Designing a minibinder against an anchovy cystatin-B-like protein

The binder covers a surface made of a glycine-rich N-terminal stretch, a hydrophobic hairpin loop with its flanking strands, and the edge of a second loop. The target is a cystatin-B-like protein from Engraulis encrasicolus, and the binder has 63 residues and three helices.

Target sequence: MAGGLGNVQDVTADIEAFCKEVKSTVEKHANKAYDVYTPKAFREQVVAGSNYFVKVHVGGEEYIHLRLFQDLPCNGGKREVHSLATNKTAADEILYF

Starting binder: GPYASPEAAKAVFDWVYERSPEAHERAARIVKRRAAEEGLNSDEFYDALYELSQEYRRRLLSQ

Backbone model:
Amino acid sequence: MAGGLGNVQDVTADIEAFCKEVKSTVEKHANKAYDVYTPKAFREQVVAGSNYFVKVHVGGEEYIHLRLFQDLPCNGGKREVHSLATNKTAADEILYF
Amino acid sequence: GPYASPEAAKAVFDWVYERSPEAHERAARIVKRRAAEEGLNSDEFYDALYELSQEYRRRLLSQ
């Protein structure tokens, strides 16, 4: 559901921490180890919880986009990787996926 | 929830974004803070988002 997608924002300490927490899961999904893994920007979709769409630099000219889910505190506040888009460039916009 | 569907809440929230991305961002911060502080479930979350978005919509329409 694409509604509620906000503007591109600079990464925050929270988004950096989230990305770091899920790095091993991202690597499993990508079947690849990332020696460079630097979140650059994100957009938030406000749902019950939040969906974060994060642009991550992974070395050279390669980027990936993550779809991360932060559940509501009443549901335990779980942090999940819901989707991964690979083979992105610096120029690719952060879009709903 | 008994007051607003997720779809209705998101529609008004998106309307606010198109008029004022700043108001949209403020509304998001407020509802997220409330969800954490008050332990809102999904129905309560969308009711809160709907009500706050309608408040911002009314303010924007009165300008």
């Amino acid at each position: 559901m694409a509604g509620g997608l906000g503007n591109v924002q600079d990464v925050t300490a929270d988004i950096e921490a989230f990305c770091k927490e899920v790095k091993s899961t991202v690597e499993k999904h990508a079947n690849k180890a990332y020696d460079v893994y630097t979140p650059k920007a994100f957009r938030e979709q406000v749902v019950a919880g939040s969906n974060y769409f994060v642009k991550v630099h992974v070395g050279g000219e390669e980027y990936i986009h993550l779809r991360l889910f932060q559940d509501l505190p009443c549901n335990g506040g779980k942090r999940e990787v819901h989707s991964l888009a690979t083979n992105k460039t610096a120029a690719d916009e952060i879009l709903y996926f | 929830g008994p007051y607003a569907s997720p779809e209705a809440a998101k529609a008004v929230f998106d309307w606010v974004y198109e008029r004022s991305p700043e108001a949209h961002e403020r509304a998001a911060r407020i509802v997220k803070r409330r969800a954490a502080e008050e332990g809102l479930n999904s129905d309560e979350f969308y009711d809160a988002l709907y009500e706050l978005s309608q408040e911002y919509r009314r303010r924007l329409l009165s300008q």

At the start, binder helix 1 follows the target's N-terminus, helix 2 reaches target E44, and helix 3 lies against the target's hairpin residues V46, V47 and A48. All structures and outcomes here are computed estimates of the interface, unsupported by experiment. Each trial modifies the current lead, initially the starting binder, and is compared with it. Mutations carry forward only when a variant becomes the current lead.

Q: What follows from N to I at position 41, in a binder loop?

A: Predicted affinity is much lower. Binder N41 only grazes target L72 and C74, and the variant cannot be placed reliably on the target. Such faint contacts explain little, though isoleucine may suit the loop's backbone less well than asparagine.

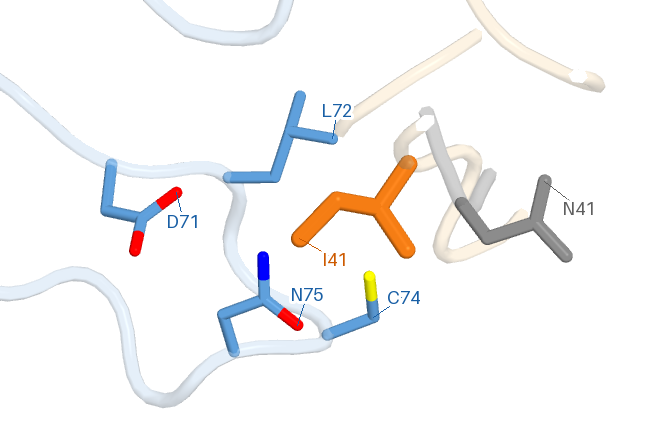
N to I at position 41, with the old side chain gray, the new one orange, and target D71, L72, C74 and N75 blue. Each close-up shows one of several predicted models, with close polar atoms joined by dashes; the discussion ignores those that don't recur across predictions.

Q: How does the binder fare with E to T at position 25 and Y to L at position 46?

A: It has far lower predicted affinity, with no dependable binding arrangement. Binder E25 has no steady partner, but Y46 rests against target V47 and A48 and hydrogen-bonds to the A48 backbone. Leucine's side chain cannot form that bond, a plausible cost, although neither mutation is tested alone.

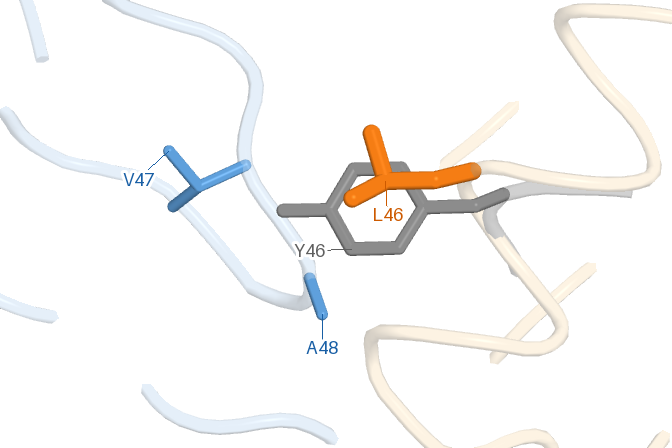
Y to L at position 46, beside target V47 and A48.

Q: What about F to I at position 13 with K to G at position 32?

A: Predicted affinity drops steeply, and the complex becomes uncertain. Binder F13 covers target G4 and V46, while binder K32 forms a salt bridge with target E44. Glycine removes that charge and may loosen helix 2, but the reshaped side chain at position 13 could also contribute.

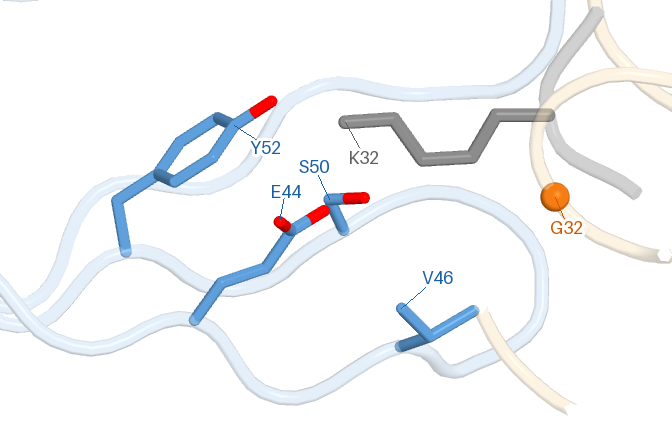
K to G at position 32, near target E44, V46, S50 and Y52.

Q: What is the effect of K to R at position 10 and A to L at position 35?

A: The pair gives much lower predicted affinity. Binder K10 lies against target M1, and binder A35 brushes target L72 and P73. Both replacements are bulkier and might crowd the interface, but there is no trustworthy model of the variant complex to confirm this.

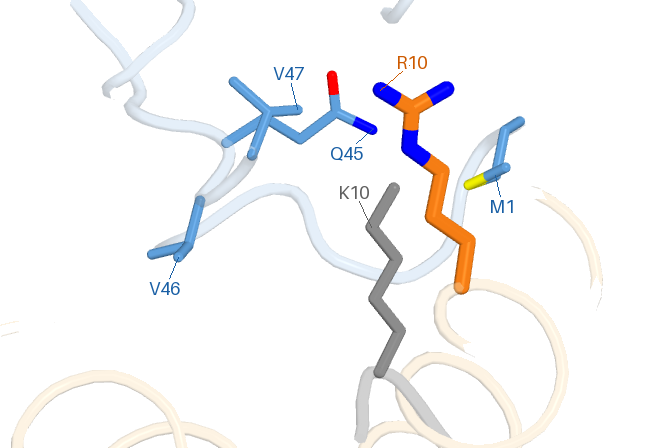
K to R at position 10, with target M1, Q45, V46 and V47.

Q: How do A to D at position 28 and L to M at position 40 compare with the current lead?

A: Predicted affinity is far lower, and the binder's placement is unresolved. Binder A28 lightly meets target V46, as binder L40 does target L72 and C74. A charged aspartate beside valine could be costly, though its effect cannot be separated from methionine's.

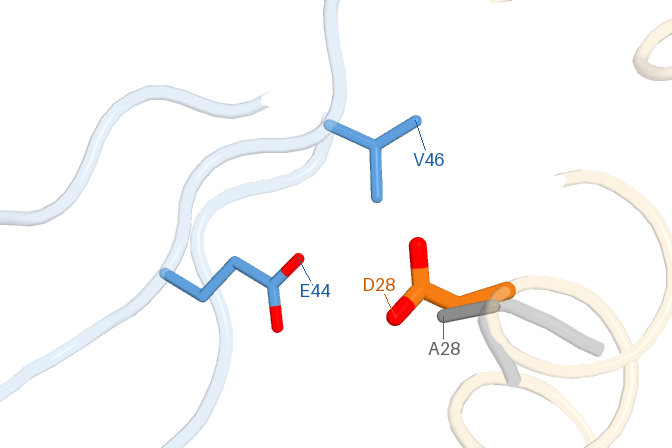
A to D at position 28, near target E44 and V46.

Q: What happens with H to I at position 24 and F to L at position 45?

A: Much lower predicted affinity results, without a credible docking arrangement. Binder H24 only skims target G4 and G6, whereas binder F45 spans target V46, V47, A48 and L72. Leucine may be too small to cover both target loops, but either mutation could be responsible.

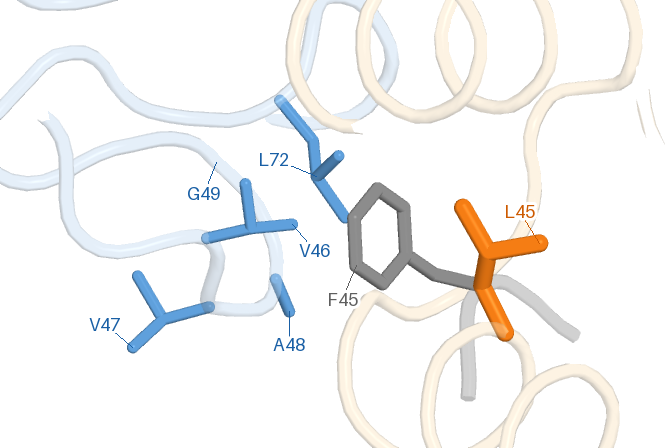
F to L at position 45, among target V46, V47, A48 and L72.

Q: What comes of K to Q at position 10 with E to Y at position 25?

A: Predicted affinity is much higher, and this variant becomes the current lead. Where binder K10 leans on target M1, Q10 sits against target G3 and hydrogen-bonds to the backbones of G3 and V46. Binder position 25, previously unengaged, now touches target N7 and bonds to its backbone and side chain. Elsewhere, binder K32 gains a hydrogen bond to target S50, and binder Y17 loses its bond to target N7. Both new side chains seem suited to exposed backbone, and the gain belongs to the pair.

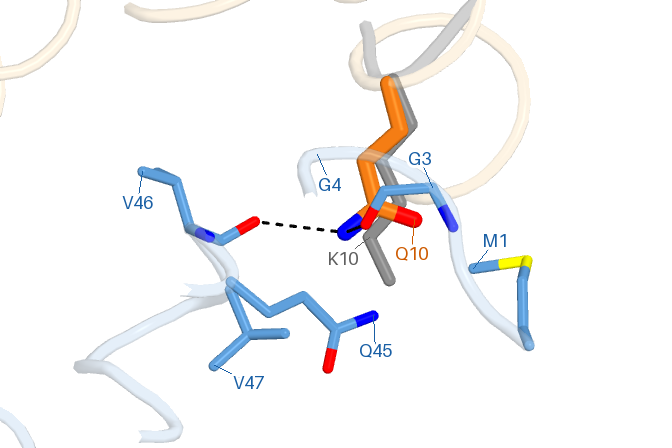
K to Q at position 10, near target M1, G3, G4 and V46.

Q: How does the design respond to S to P at position 42 and Y to R at position 46, both in helix 3?

A: Its predicted affinity falls sharply, and no reliable complex emerges. Binder S42 has only glancing contact with target A48 and L72. Proline may distort the start of the helix, while arginine puts a charge where binder Y46 covers the nonpolar target residues V47 and A48.

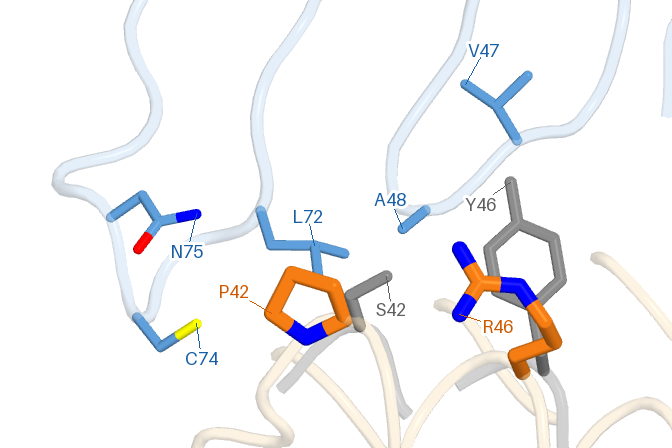
S to P at position 42 and Y to R at position 46, near target V47, A48 and L72.

Q: What do H to T at position 24 and F to I at position 45 do?

A: They leave predicted affinity far lower and the binding geometry uncertain. Binder H24 has no steady contact in the current lead, while F45 still bridges the target's hairpin and L72. As with leucine, a smaller hydrophobe may not replace the ring, although position 24 again changes alongside it.

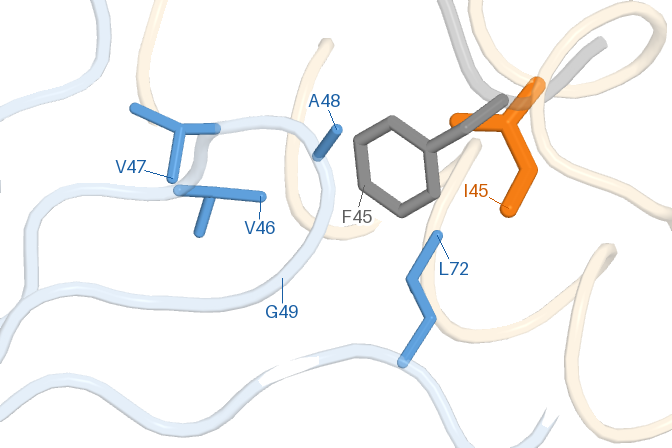
F to I at position 45, among target V46, V47, A48 and L72.

Q: What is the result of Y to L at position 17, in helix 1?

A: Predicted affinity is higher, so L17 joins the current lead. Tyrosine grazes target N7, and leucine makes similarly faint contact with target L5, G6 and N7. Binder Y25 loses its hydrogen bond to the target N7 side chain, and binder K32 loses its bond to target S50. The contacts do not explain the gain.

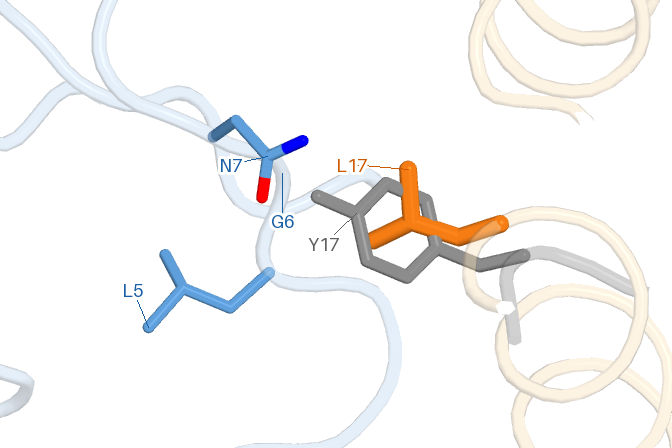
Y to L at position 17, beside target L5, G6 and N7.

Q: What about P to R at position 2 together with H to Y at position 24?

A: This variant has lower predicted affinity. Neither residue at binder position 2 engages the target steadily. Binder Y24 replaces a faint touch on target G6 with closer contact and hydrogen bonds to the G4 and G6 backbones. Binder L49 reaches target V46, but binder F13 loses target G4. New bonds evidently do not guarantee a gain.

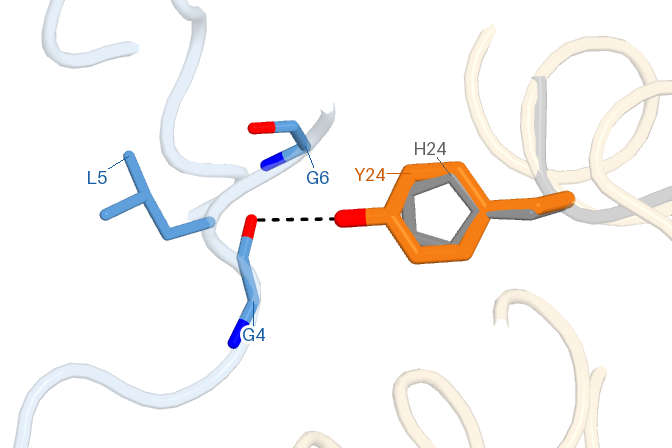
H to Y at position 24, beside target G4, L5 and G6.

Q: What follows from A to V at position 4, in the binder's opening loop?

A: Predicted affinity is much lower, with no convincing placement on the target. Binder A4 has no lasting target contact, so the interface offers no explanation. An effect on the binder's own fold is possible.

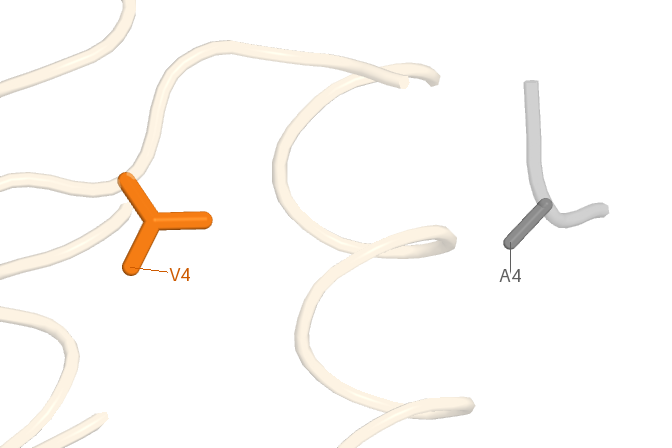
A to V at position 4, with no target residue close enough to show.

Q: How does H to Y at position 24 fare alone?

A: It yields far lower predicted affinity. Where histidine skims target G6, tyrosine bonds to the target G4 backbone. Binder Q10, L17 and Y25 pick up contacts with target M1, G4 and G6, respectively, but Q10 loses its hold on target G3, and binder F13 again loses target G4. The rings at binder positions 13 and 24 may compete for space.

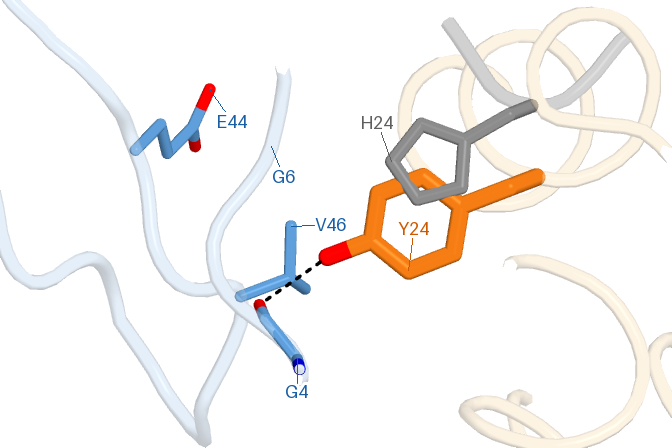
H to Y at position 24, near target G4, G6, E44 and V46.

Q: What happens with D to S at position 14 and Y to Q at position 46?

A: Predicted affinity ends up much lower. Binder S14 keeps aspartate's bond to the target G4 backbone but not its contact with G3. Binder Q46 merely brushes target A48, giving up tyrosine's backbone bond and its cover of V47. Binder Q10 also loses its bond to target G3. Gains elsewhere, including binder A28 against target V46, apparently do not compensate.

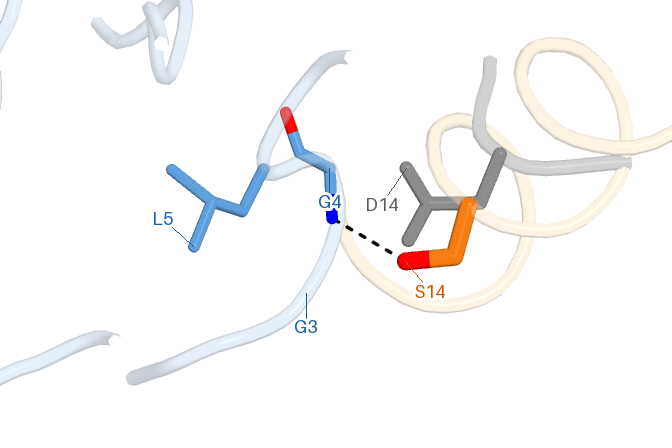
D to S at position 14, beside target G3, G4 and L5.

Q: What is the effect of Y to N at position 25 with G to A at position 39?

A: Predicted affinity is lower. Binder N25 bonds to the side chain of target N7 instead of its backbone, while binder position 39 still just reaches target C74. Binder P21 gains contact with target N7, but binder Q10 loses its bond to target G3 and binder F13 leaves target G4. A looser grip on the N-terminal backbone may be the cause.

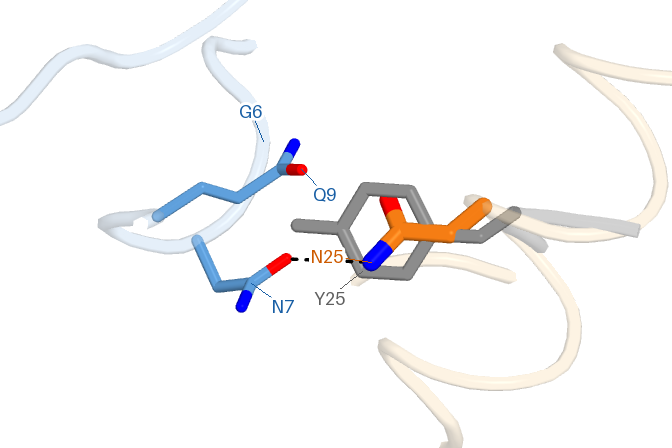
Y to N at position 25, near target G6, N7 and Q9.

Q: What comes of F to L at position 13 with H to Y at position 24?

A: Predicted affinity is higher, and both mutations enter the current lead. Binder L13 keeps phenylalanine's contact with target V46 but gives up G4. Binder Y24, unlike the loosely engaged histidine, nestles against target G4, G6 and V46 and bonds to both glycine backbones. Binder L49 also meets target V46. Since Y24 alone lowers predicted affinity, the smaller leucine probably makes room for it.

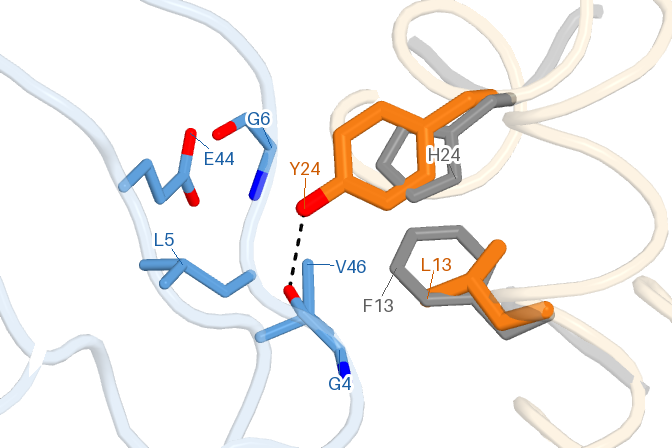
H to Y at position 24 and F to L at position 13, near target G4, G6 and V46.

Q: How does Y to I at position 24 compare?

A: Its predicted affinity is far lower. Isoleucine still touches target G4, G6 and V46 but lacks tyrosine's backbone hydrogen bonds. Binder L17 loses target G6, while binder K32 gains a bond to target Y52. Nonpolar contact alone appears insufficient here.

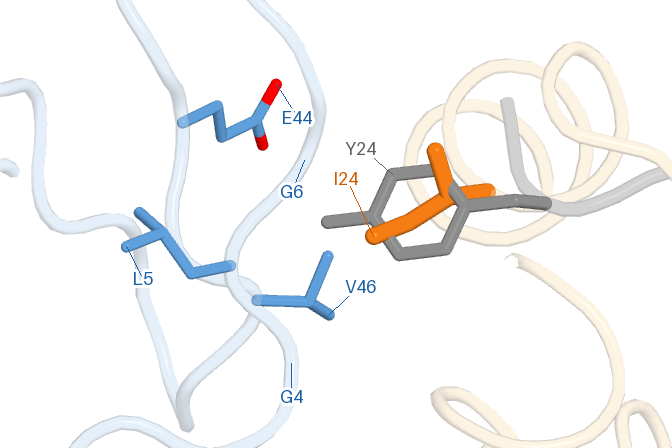
Y to I at position 24, near target G4, G6 and V46.

Q: What does L to P at position 40, in a binder loop, do?

A: It lowers predicted affinity greatly and leaves the complex ill-defined. Binder L40 sits at the fringe of target L72 and C74, so lost contact explains little. Proline may instead constrain the link between helices 2 and 3.

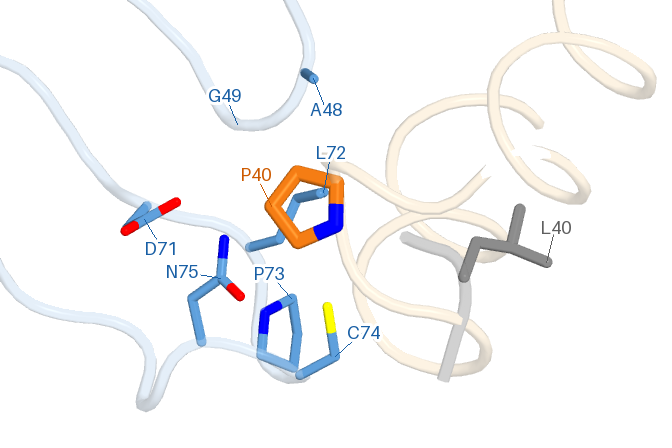
L to P at position 40, near target L72, P73 and C74.

Q: What about L to F at position 17 with Y to L at position 24?

A: Predicted affinity is much lower, with no reliable bound arrangement. Binder L17 rests on target G6, where phenylalanine may be too bulky. Binder L24 cannot reproduce tyrosine's bonds to target G4 and G6. Either change could contribute.

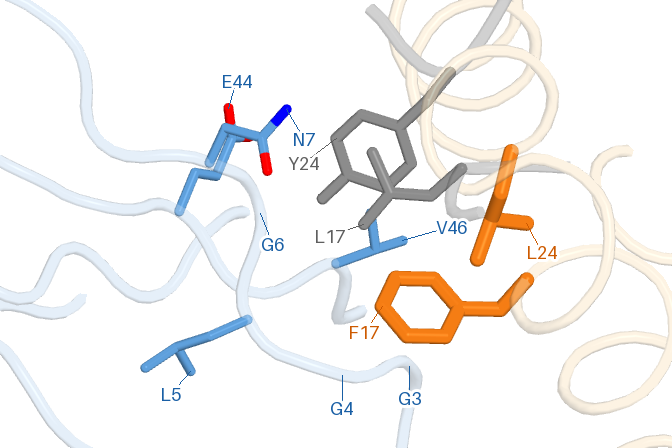
Y to L at position 24 and L to F at position 17, near target G4, G6, N7 and V46.

The best design overall carries Q10, L13, L17, Y24 and Y25. Its interface is modelled with confidence, and its predicted affinity is far higher than the starting binder's.

Final binder: GPYASPEAAQAVLDWVLERSPEAYYRAARIVKRRAAEEGLNSDEFYDALYELSQEYRRRLLSQ

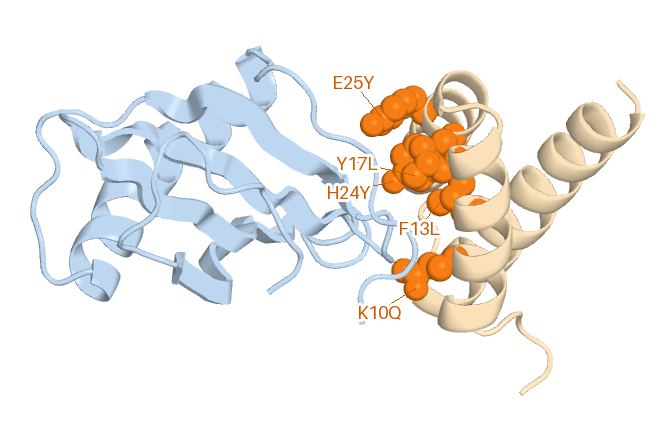
The final complex, with the target pale blue, the binder pale orange, and side chains that differ from the start as orange spheres.

The predictions favor side chains that hydrogen-bond to the target's N-terminal backbone, which its glycines leave accessible. Binder Q10 bonds to target G3 and also V46, binder D14 to target G4, binder Y24 to target G4 and G6, and binder Y25 to target N7. Tyrosine at position 24 is favored with leucine, rather than phenylalanine, at position 13, and leucine also suits position 17.

Around the target's hairpin, the predictions favor hydrophobic cover from binder L13, L49 and the aromatic F45 and Y46, with Y46 also bonding to the target A48 backbone. Binder K32 supplies a positive charge opposite target E44. Support for keeping positions 32, 45 and 46 comes from their contacts and from paired mutations only. The predictions disfavor replacing these anchors, pairing F13 with Y24, or using a purely nonpolar side chain at position 24. They also argue against V4, P40 and I41 in the binder's loops, even though those positions make little or no contact with the target.